Substitutions in a minibinder against mitochondrial glutaredoxin-2

The target is mitochondrial glutaredoxin-2 from Pteriomorphia.

Target sequence: MGLSSSRVPATLNHPQAKFVQQAVAQNCVVIFSKTTCPFCVQTKEIFRNLGIPYAAVELNNHPQGPEIQNYLADVTQARTVPRVFINGNCIGGASDTKTLHKSGQLLDLVGKCHNPQVEQVRS

Starting binder sequence: EEEYDYWFDLDQMTEEDIEDIIENIREMVGDDDDLELPYRLDGRPFEYLDRNGNRYEARFTDEDGDVYYFYLEIDEETRKLRFRYRRLSR

This is the structural model for those sequences.
Amino acid sequence: MGLSSSRVPATLNHPQAKFVQQAVAQNCVVIFSKTTCPFCVQTKEIFRNLGIPYAAVELNNHPQGPEIQNYLADVTQARTVPRVFINGNCIGGASDTKTLHKSGQLLDLVGKCHNPQVEQVRS
Amino acid sequence: EEEYDYWFDLDQMTEEDIEDIIENIREMVGDDDDLELPYRLDGRPFEYLDRNGNRYEARFTDEDGDVYYFYLEIDEETRKLRFRYRRLSR
């Protein structure tokens, strides 16, 4: 069972659930990504060009990458990367990010974040 | 106005990585139309996962009227995956 395909044990404690929850709680923008995916590169460029800090979790370089991807598929209803979270909420993948970018909504969503720290420790 | 032309090393990629790319393309153009686009990789969907010289080209128009071009080529001889993406000018 590589994927939590049902809600067992999602109601108690799924190992990837805690990892994902911590990542999205600590960062305004989290991109679950693969370094070998051009749509992930494109998505990162959208945020970079807007000056929005983001955290990337490179699933192809993560020891639990496949399990994380399977968990994300279960909870977001799509397996593809990128899987993009803003303020703890999944906004979708590359297509969804592009749509929000074209409508100007990405900046609005980021503006609602309480803790958009990506690379700053303190100043 | 955005244009991407990337080369990826197949030795750093899995079949699943390639499937993720193909599924992203299907999501952008619509899942029912991916196999019917004028630029199909030999007309067989399984070859999208084959690293032996397969290529995929697609052009689609989004809801805002913007036209996009996608190109994916998997070349086992050179061990490269090439991905091109550009917004076509109006």
């Amino acid at each position: 069972m590589g994927l939590s395909s049902s809600r067992v044990p999602a109601t108690l404690n799924h190992p990837q659930a805690k990892f994902v929850q911590q990542a999205v709680a600590q960062n305004c923008v989290v991109i679950f990504s693969k370094t070998t995916c051009p749509f992930c590169v494109q998505t990162k460029e959208i945020f970079r060009n807007l000056g929005i800090p983001y955290a990337a979790v490179e699933l192809n370089n993560h020891p639990q990458g496949p399990e994380i991807q399977n968990y994300l598929a279960d909870v977001t209803q799509a397996r593809t990367v990128p899987r993009v979270f803003i303020n703890g909420n999944c906004i979708g993948g590359a297509s969804d990010t592009k749509t929000l970018h074209k409508s100007g909504q990405l900046l609005d969503l980021v503006g609602k974040c309480h803790n958009p720290q990506v690379e700053q420790v303190r100043s | 106005e955005e244009e991407y032309d990337y080369w990826f090393d197949l030795d750093q990629m899995t079949e699943e990585d390639i499937e993720d790319i193909i599924e992203n393309i299907r999501e952008m153009v619509g899942d029912d139309d991916d196999l019917e686009l004028p630029y199909r990789l030999d007309g067989r969907p399984f070859e999208y996962l084959d690293r032996n010289g397969n290529r995929y080209e697609a052009r689609f128009t989004d809801e805002d009227g913007d036209v996009y071009y996608f190109y994916l080529e998997i070349d086992e001889e050179t061990r490269k995956l090439r991905f091109r993406y550009r917004r076509l000018s109006r």

All structures and binding effects described here are computed, and none has been measured.

Round 1. As long as alanine in place of Tyr6 and methionine in place of Ile21 are included, the binder is predicted to fall far short of the baseline, the best design so far (here the starting sequence). In the baseline, Tyr6 on the binder's first strand lies against target Pro38 and Val41, and Ile21 on its first helix also meets Pro38. The variant yields no reliable bound structure. Disturbing the nonpolar cover of the proline from both sides may be responsible, but the two effects cannot be separated.

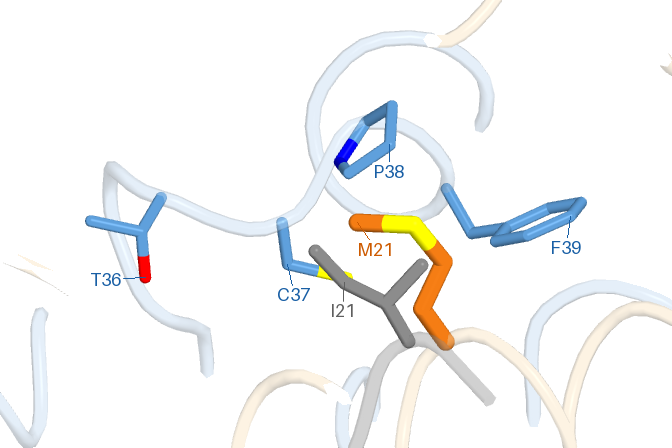
Methionine (orange) in place of binder Ile21 (gray), with target Thr36, Cys37, Pro38 and Phe39 in blue. These views use one predicted model apiece and draw its polar contacts as dashes; the description keeps to bonds found in a majority of the models.

Round 2. With glutamine in place of Glu16 and proline in place of Glu23, the binder is expected to grip the target far worse. Both sit in the first helix, where Glu16 forms a salt bridge with target Arg79 and Glu23 rests on target Thr80. No dependable complex emerges for the variant. Glutamine removes the charge and proline tends to break helices, so either could contribute.

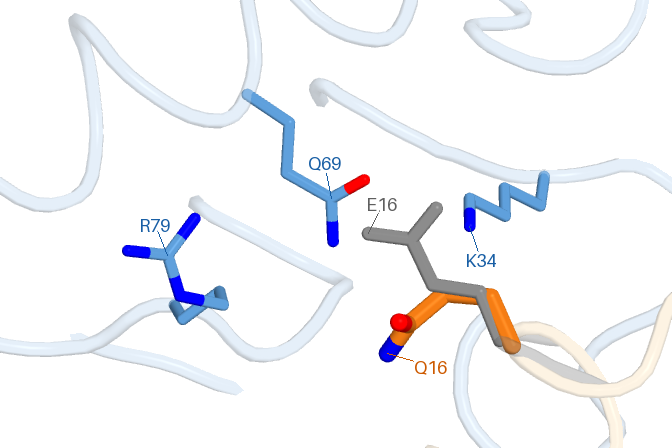
Glutamine in place of binder Glu16, with target Lys34, Gln69 and Arg79.

Round 3. For the variant with leucine in place of Met28, predicted affinity probably stays level with the baseline. This residue of the first helix exchanges contact with target Phe39 for contact with target Ser95. The position appears to tolerate either nonpolar side chain, and methionine is retained.

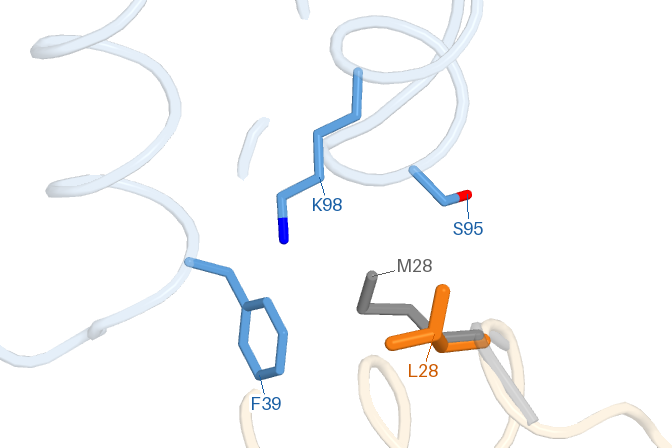
Leucine in place of binder Met28, with target Phe39, Ser95 and Lys98.

Round 4. As long as serine stands in place of Asn24, the binder is predicted to underperform the baseline. Both side chains, on the first helix, touch target Phe39 and hydrogen-bond to the backbone of target Val81. Elsewhere, binder Asp20 loses its packing against Val81, while binder Glu27 gains a salt bridge with target Arg83 and binder Met28 reaches target Ser95. The shorter serine may shift how the helix sits, although these mixed changes do not clearly explain the decline.

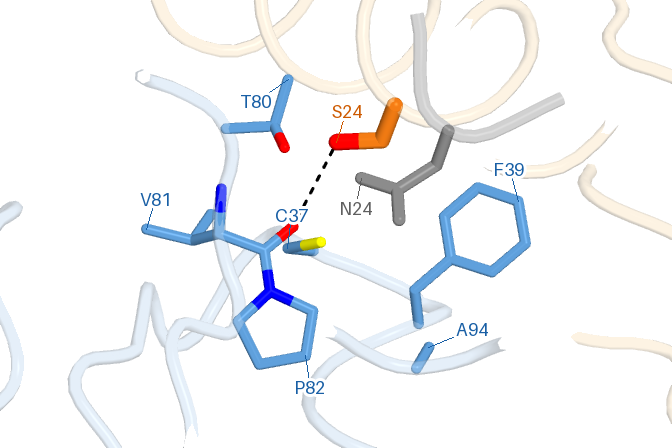
Serine in place of binder Asn24, with target residues including Phe39, Thr80 and Val81.

Round 5. With glycine in place of Glu63 and leucine in place of Glu76, the binder grips the target better in the model, and both substitutions enter the baseline. Neither loop position touches the target consistently, before or after, so contacts do not account for the gain. Glycine might ease the turn between binder Asp62 and Asp64, which pair with target Lys102, but its effect is not isolated from that of the leucine.

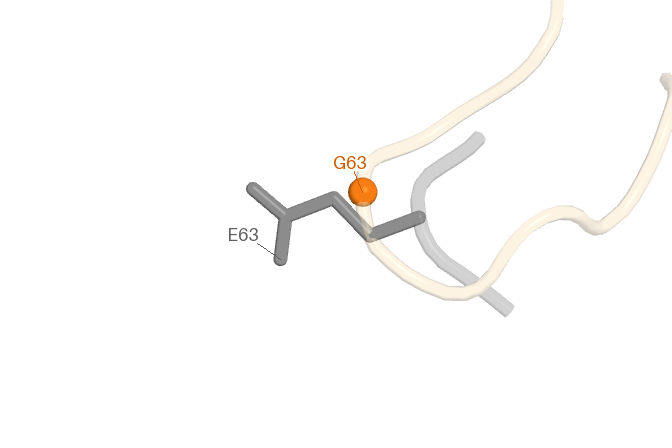
Glycine in place of binder Glu63, with no target residue near enough to be drawn.

Round 6. The variant with methionine in place of Leu72 has a computed affinity that probably matches the new baseline. Neither side chain on this third strand makes lasting contact with the target. A conservative exchange away from the interface plausibly changes little, and leucine stays.

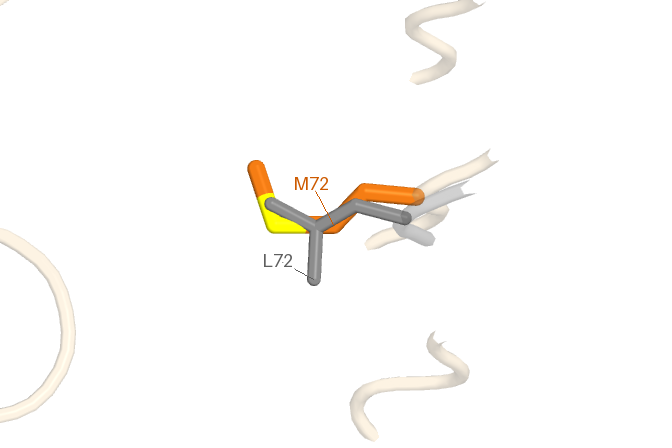
Methionine in place of binder Leu72, with no target residue within drawing range.

Round 7. As long as asparagine in place of Asp66 and serine in place of Tyr85 are present, the binder is expected to trail the baseline. Asp66, on the third strand, forms a salt bridge with target Lys102 that neutral asparagine cannot keep, and the bridges from binder Asp62 and Asp64 to that lysine also disappear. On the fourth strand, Tyr85 lies against target Gln42, which serine only grazes. The acidic cluster may work as a unit, though the lost ring could also contribute.

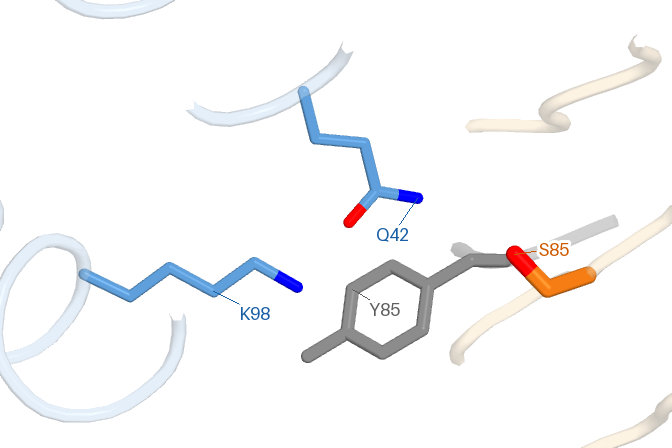
Serine in place of binder Tyr85, with target Gln42 and Lys98.

Round 8. With lysine in place of Tyr6 and leucine in place of Ile21, the modelled grip on the target is far worse. Baseline Tyr6 covers target Pro38 and Val41 and now also hydrogen-bonds to target Glu45, while Ile21 adjoins Pro38. The variant cannot be placed on the target with confidence. Lysine could in principle pair with Glu45, but it lacks a broad ring, and leucine branches differently from isoleucine. As in round 1, either position could be responsible.

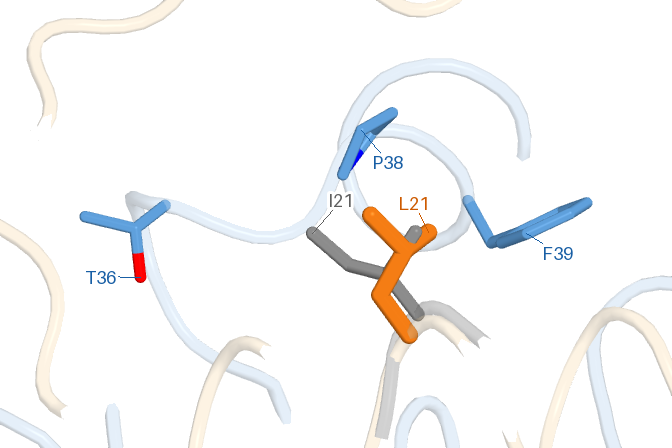
Leucine in place of binder Ile21, with target Thr36, Pro38 and Phe39.

Round 9. For the variant with leucine in place of Met13, predicted affinity probably sinks below the baseline. This loop residue touches target Thr36 in both forms, and binder Phe70 gains contact with target Phe39, so no lost contact explains the result. The unbranched, flexible methionine may simply fit the threonine more closely.

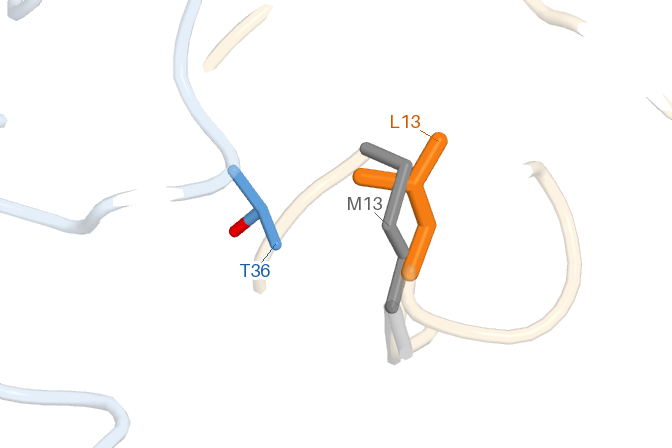
Leucine in place of binder Met13, with target Thr36.

Round 10. As long as arginine in place of Tyr6 and asparagine in place of Asp17 are included, the binder is predicted to lag far behind the baseline. Tyr6 provides the contacts with target Pro38, Val41 and Glu45, while Asp17, on the first helix, forms a salt bridge with target Lys34 and a hydrogen bond with target Thr36. Again no trustworthy complex is obtained. The loss of the ring is shared with rounds 1 and 8, which suggests that Tyr6 matters, but removing the charge that faces Lys34 could also be costly.

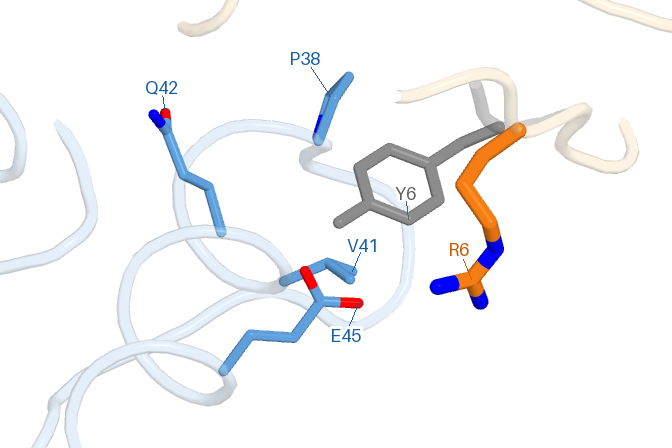
Arginine in place of binder Tyr6, with target Pro38, Val41, Gln42 and Glu45.

Round 11. With serine in place of Phe8 and leucine in place of Glu23, the binder is expected to hold the target far less well. Phe8, on the first strand, spreads across target Thr36, Cys37 and Pro38, whereas serine scarcely reaches Thr36. Leucine preserves the contact of Glu23 with target Thr80, and binder Met28 picks up target Ser95. The contacts point to the missing phenyl ring as the likelier cause, without excluding a cost from the leucine.

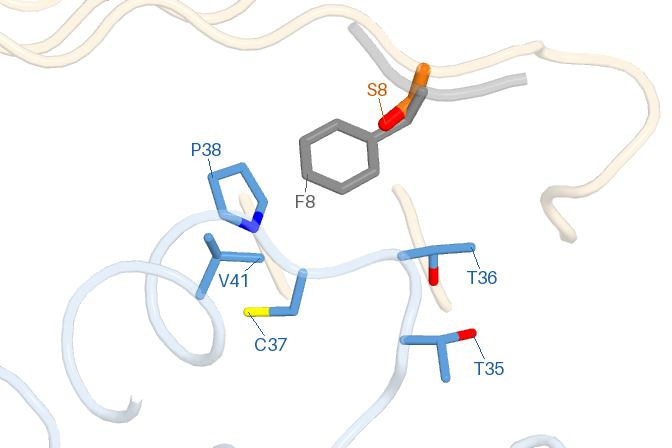
Serine in place of binder Phe8, with target residues including Thr36, Cys37 and Pro38.

Round 12. For the variant with histidine in place of Phe8, computed affinity probably drops below the baseline. Histidine keeps the contact with target Thr36 but loses Cys37 and Pro38, and a new contact between binder Phe70 and target Phe39 does not compensate. Together with round 11, this suggests that the patch prefers a large nonpolar ring to smaller, more polar side chains.

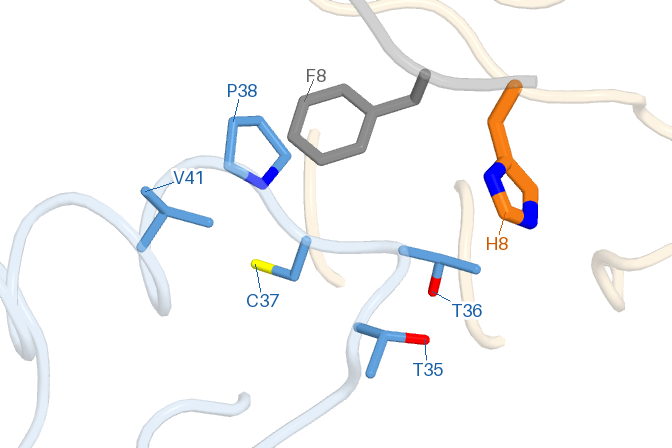
Histidine in place of binder Phe8, with target residues including Thr36, Cys37 and Pro38.

Round 13. As long as isoleucine stands in place of Phe83, the binder is predicted to underperform the baseline. From the fourth strand, phenylalanine touches both Pro38 and Phe39 of the target, while isoleucine reaches only the proline. Nonpolar character alone seems insufficient, and spanning both residues probably takes the length and flat face of an aromatic ring.

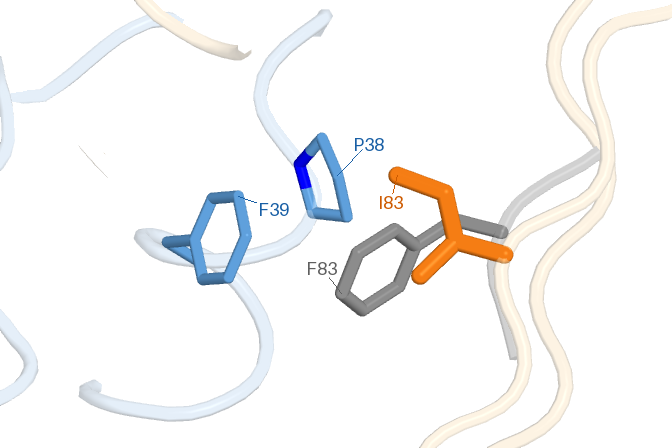
Isoleucine in place of binder Phe83, with target Pro38 and Phe39.

Round 14. With tyrosine in place of Phe83, the binder is predicted to grip the target better, and the variant becomes the baseline. The ring still spans target Pro38 and Phe39, consistent with the inference from round 13. Binder Tyr6 gains contact with target Gln42, while binder Met28 leaves Phe39. The added hydroxyl shows no hydrogen bond to the target, so the benefit may come from a small adjustment in packing.

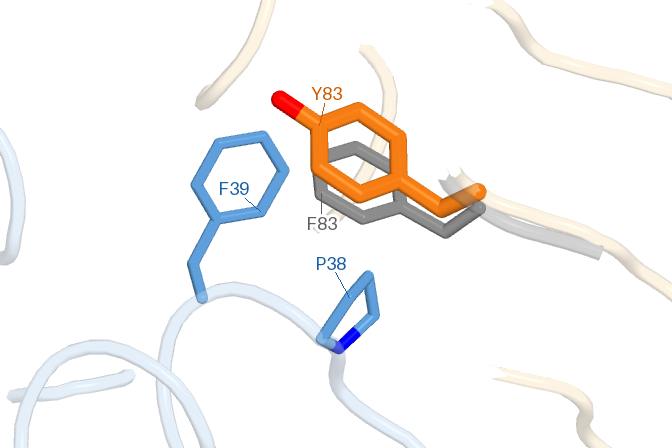
Tyrosine in place of binder Phe83, with target Pro38 and Phe39.

Round 15. For the variant with tyrosine in place of Asn24 and leucine in place of Tyr85, predicted affinity probably sinks far below the baseline. Asn24 sits against target Phe39 while bonding to the backbone of target Val81, and Tyr85 at this stage hydrogen-bonds to target Lys98. The variant has no well-defined binding mode. A bulky tyrosine may not fit the space that asparagine occupies, and leucine has no hydroxyl to offer the lysine, but their shares are unknown.

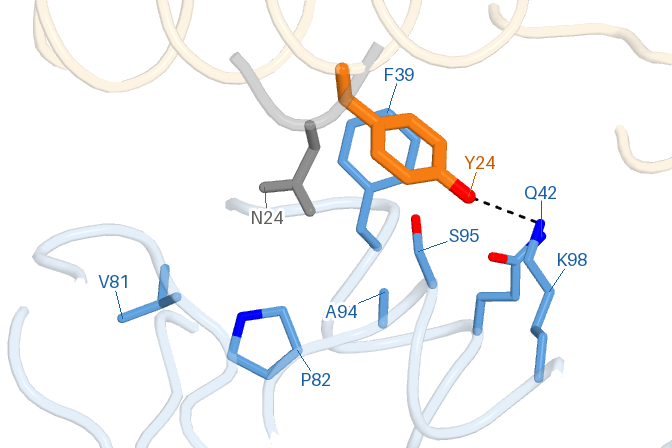
Tyrosine in place of binder Asn24, with target residues including Phe39, Val81 and Lys98.

Round 16. As long as valine in place of Tyr4 and asparagine in place of Asp20 are included, the binder is predicted to outbind the baseline, and both are kept. On the first strand, valine only brushes target Gln42 and Glu45, against which Tyr4 rested. On the first helix, Asp20 had a salt bridge with target Lys34 and a hydrogen bond with target Gln69. Asn20 instead lies against target Thr80 and Val81 and hydrogen-bonds to the Val81 backbone. Binder Tyr6 now packs against Glu45, binder Asp17 gains a hydrogen bond to Thr36, and the backbone of binder Met28 bonds to Ser95. Meanwhile, binder Tyr68 loses its contacts with target Lys98 and Lys102, and binder Tyr85 its bond to Lys98. An amide can donate as well as accept hydrogen bonds, which may suit the exposed target backbone, but neither substitution is tested alone.

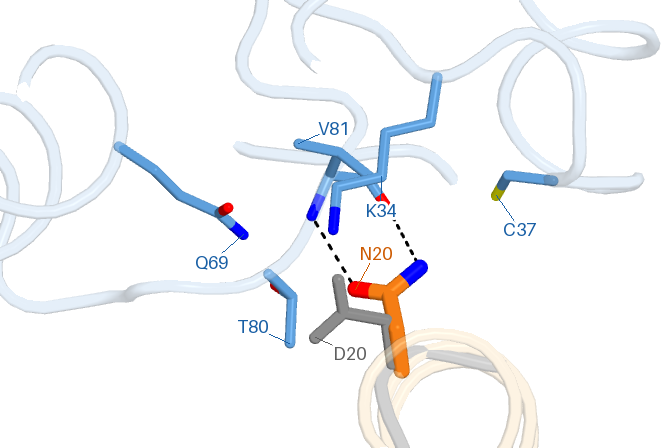
Asparagine in place of binder Asp20, with target Lys34, Cys37, Gln69, Thr80 and Val81.

The design from round 16 is the best overall, with a confidently modelled interface and predicted binding far better than at the start. It carries Val4, Asn20, Gly63, Leu76 and Tyr83.

Final binder sequence: EEEVDYWFDLDQMTEEDIENIIENIREMVGDDDDLELPYRLDGRPFEYLDRNGNRYEARFTDGDGDVYYFYLEIDLETRKLRYRYRRLSR

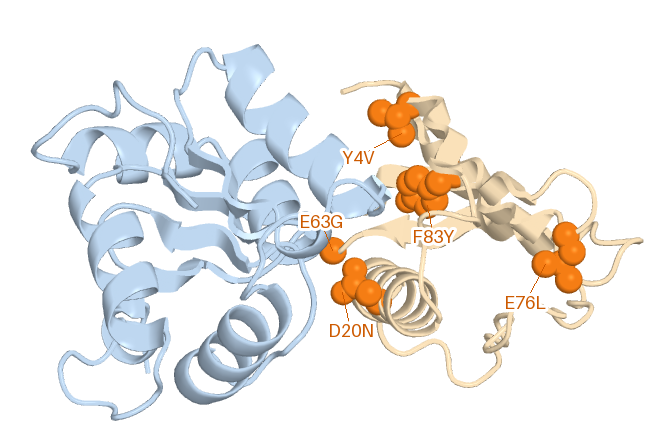
The final complex, with the target in pale blue, the binder in pale orange and the side chains that differ from the start as orange spheres.

The predictions favor a binder that surrounds target Pro38 and Phe39 with aromatic and other nonpolar side chains. Binder position 8 does best with phenylalanine, and position 83 needs a ring, with tyrosine preferred. Methionine is favored over leucine at position 13, beside target Thr36. Binder Tyr6 and Ile21 appear worth preserving, although they are only ever changed alongside another residue.

Around this core, the predictions favor asparagine at binder position 24, facing the backbone of target Val81, and the best design places Asn20 there too. It also keeps acidic partners for the target's basic residues: Asp17 for Lys34, Glu16 for Arg79, and Asp62, Asp64 and Asp66 for Lys102. Binder Arg87 lies close to that last lysine, a possible repulsion that remains untested. Positions 28 and 72 tolerate an exchange between leucine and methionine. The changes to avoid are smaller side chains at positions 8, 24 and 83 and, on the less certain evidence of paired substitutions, removal of the Tyr6 ring, a bulky residue at position 24, proline within the first helix, and neutralization of Glu16, Asp17 or Asp66.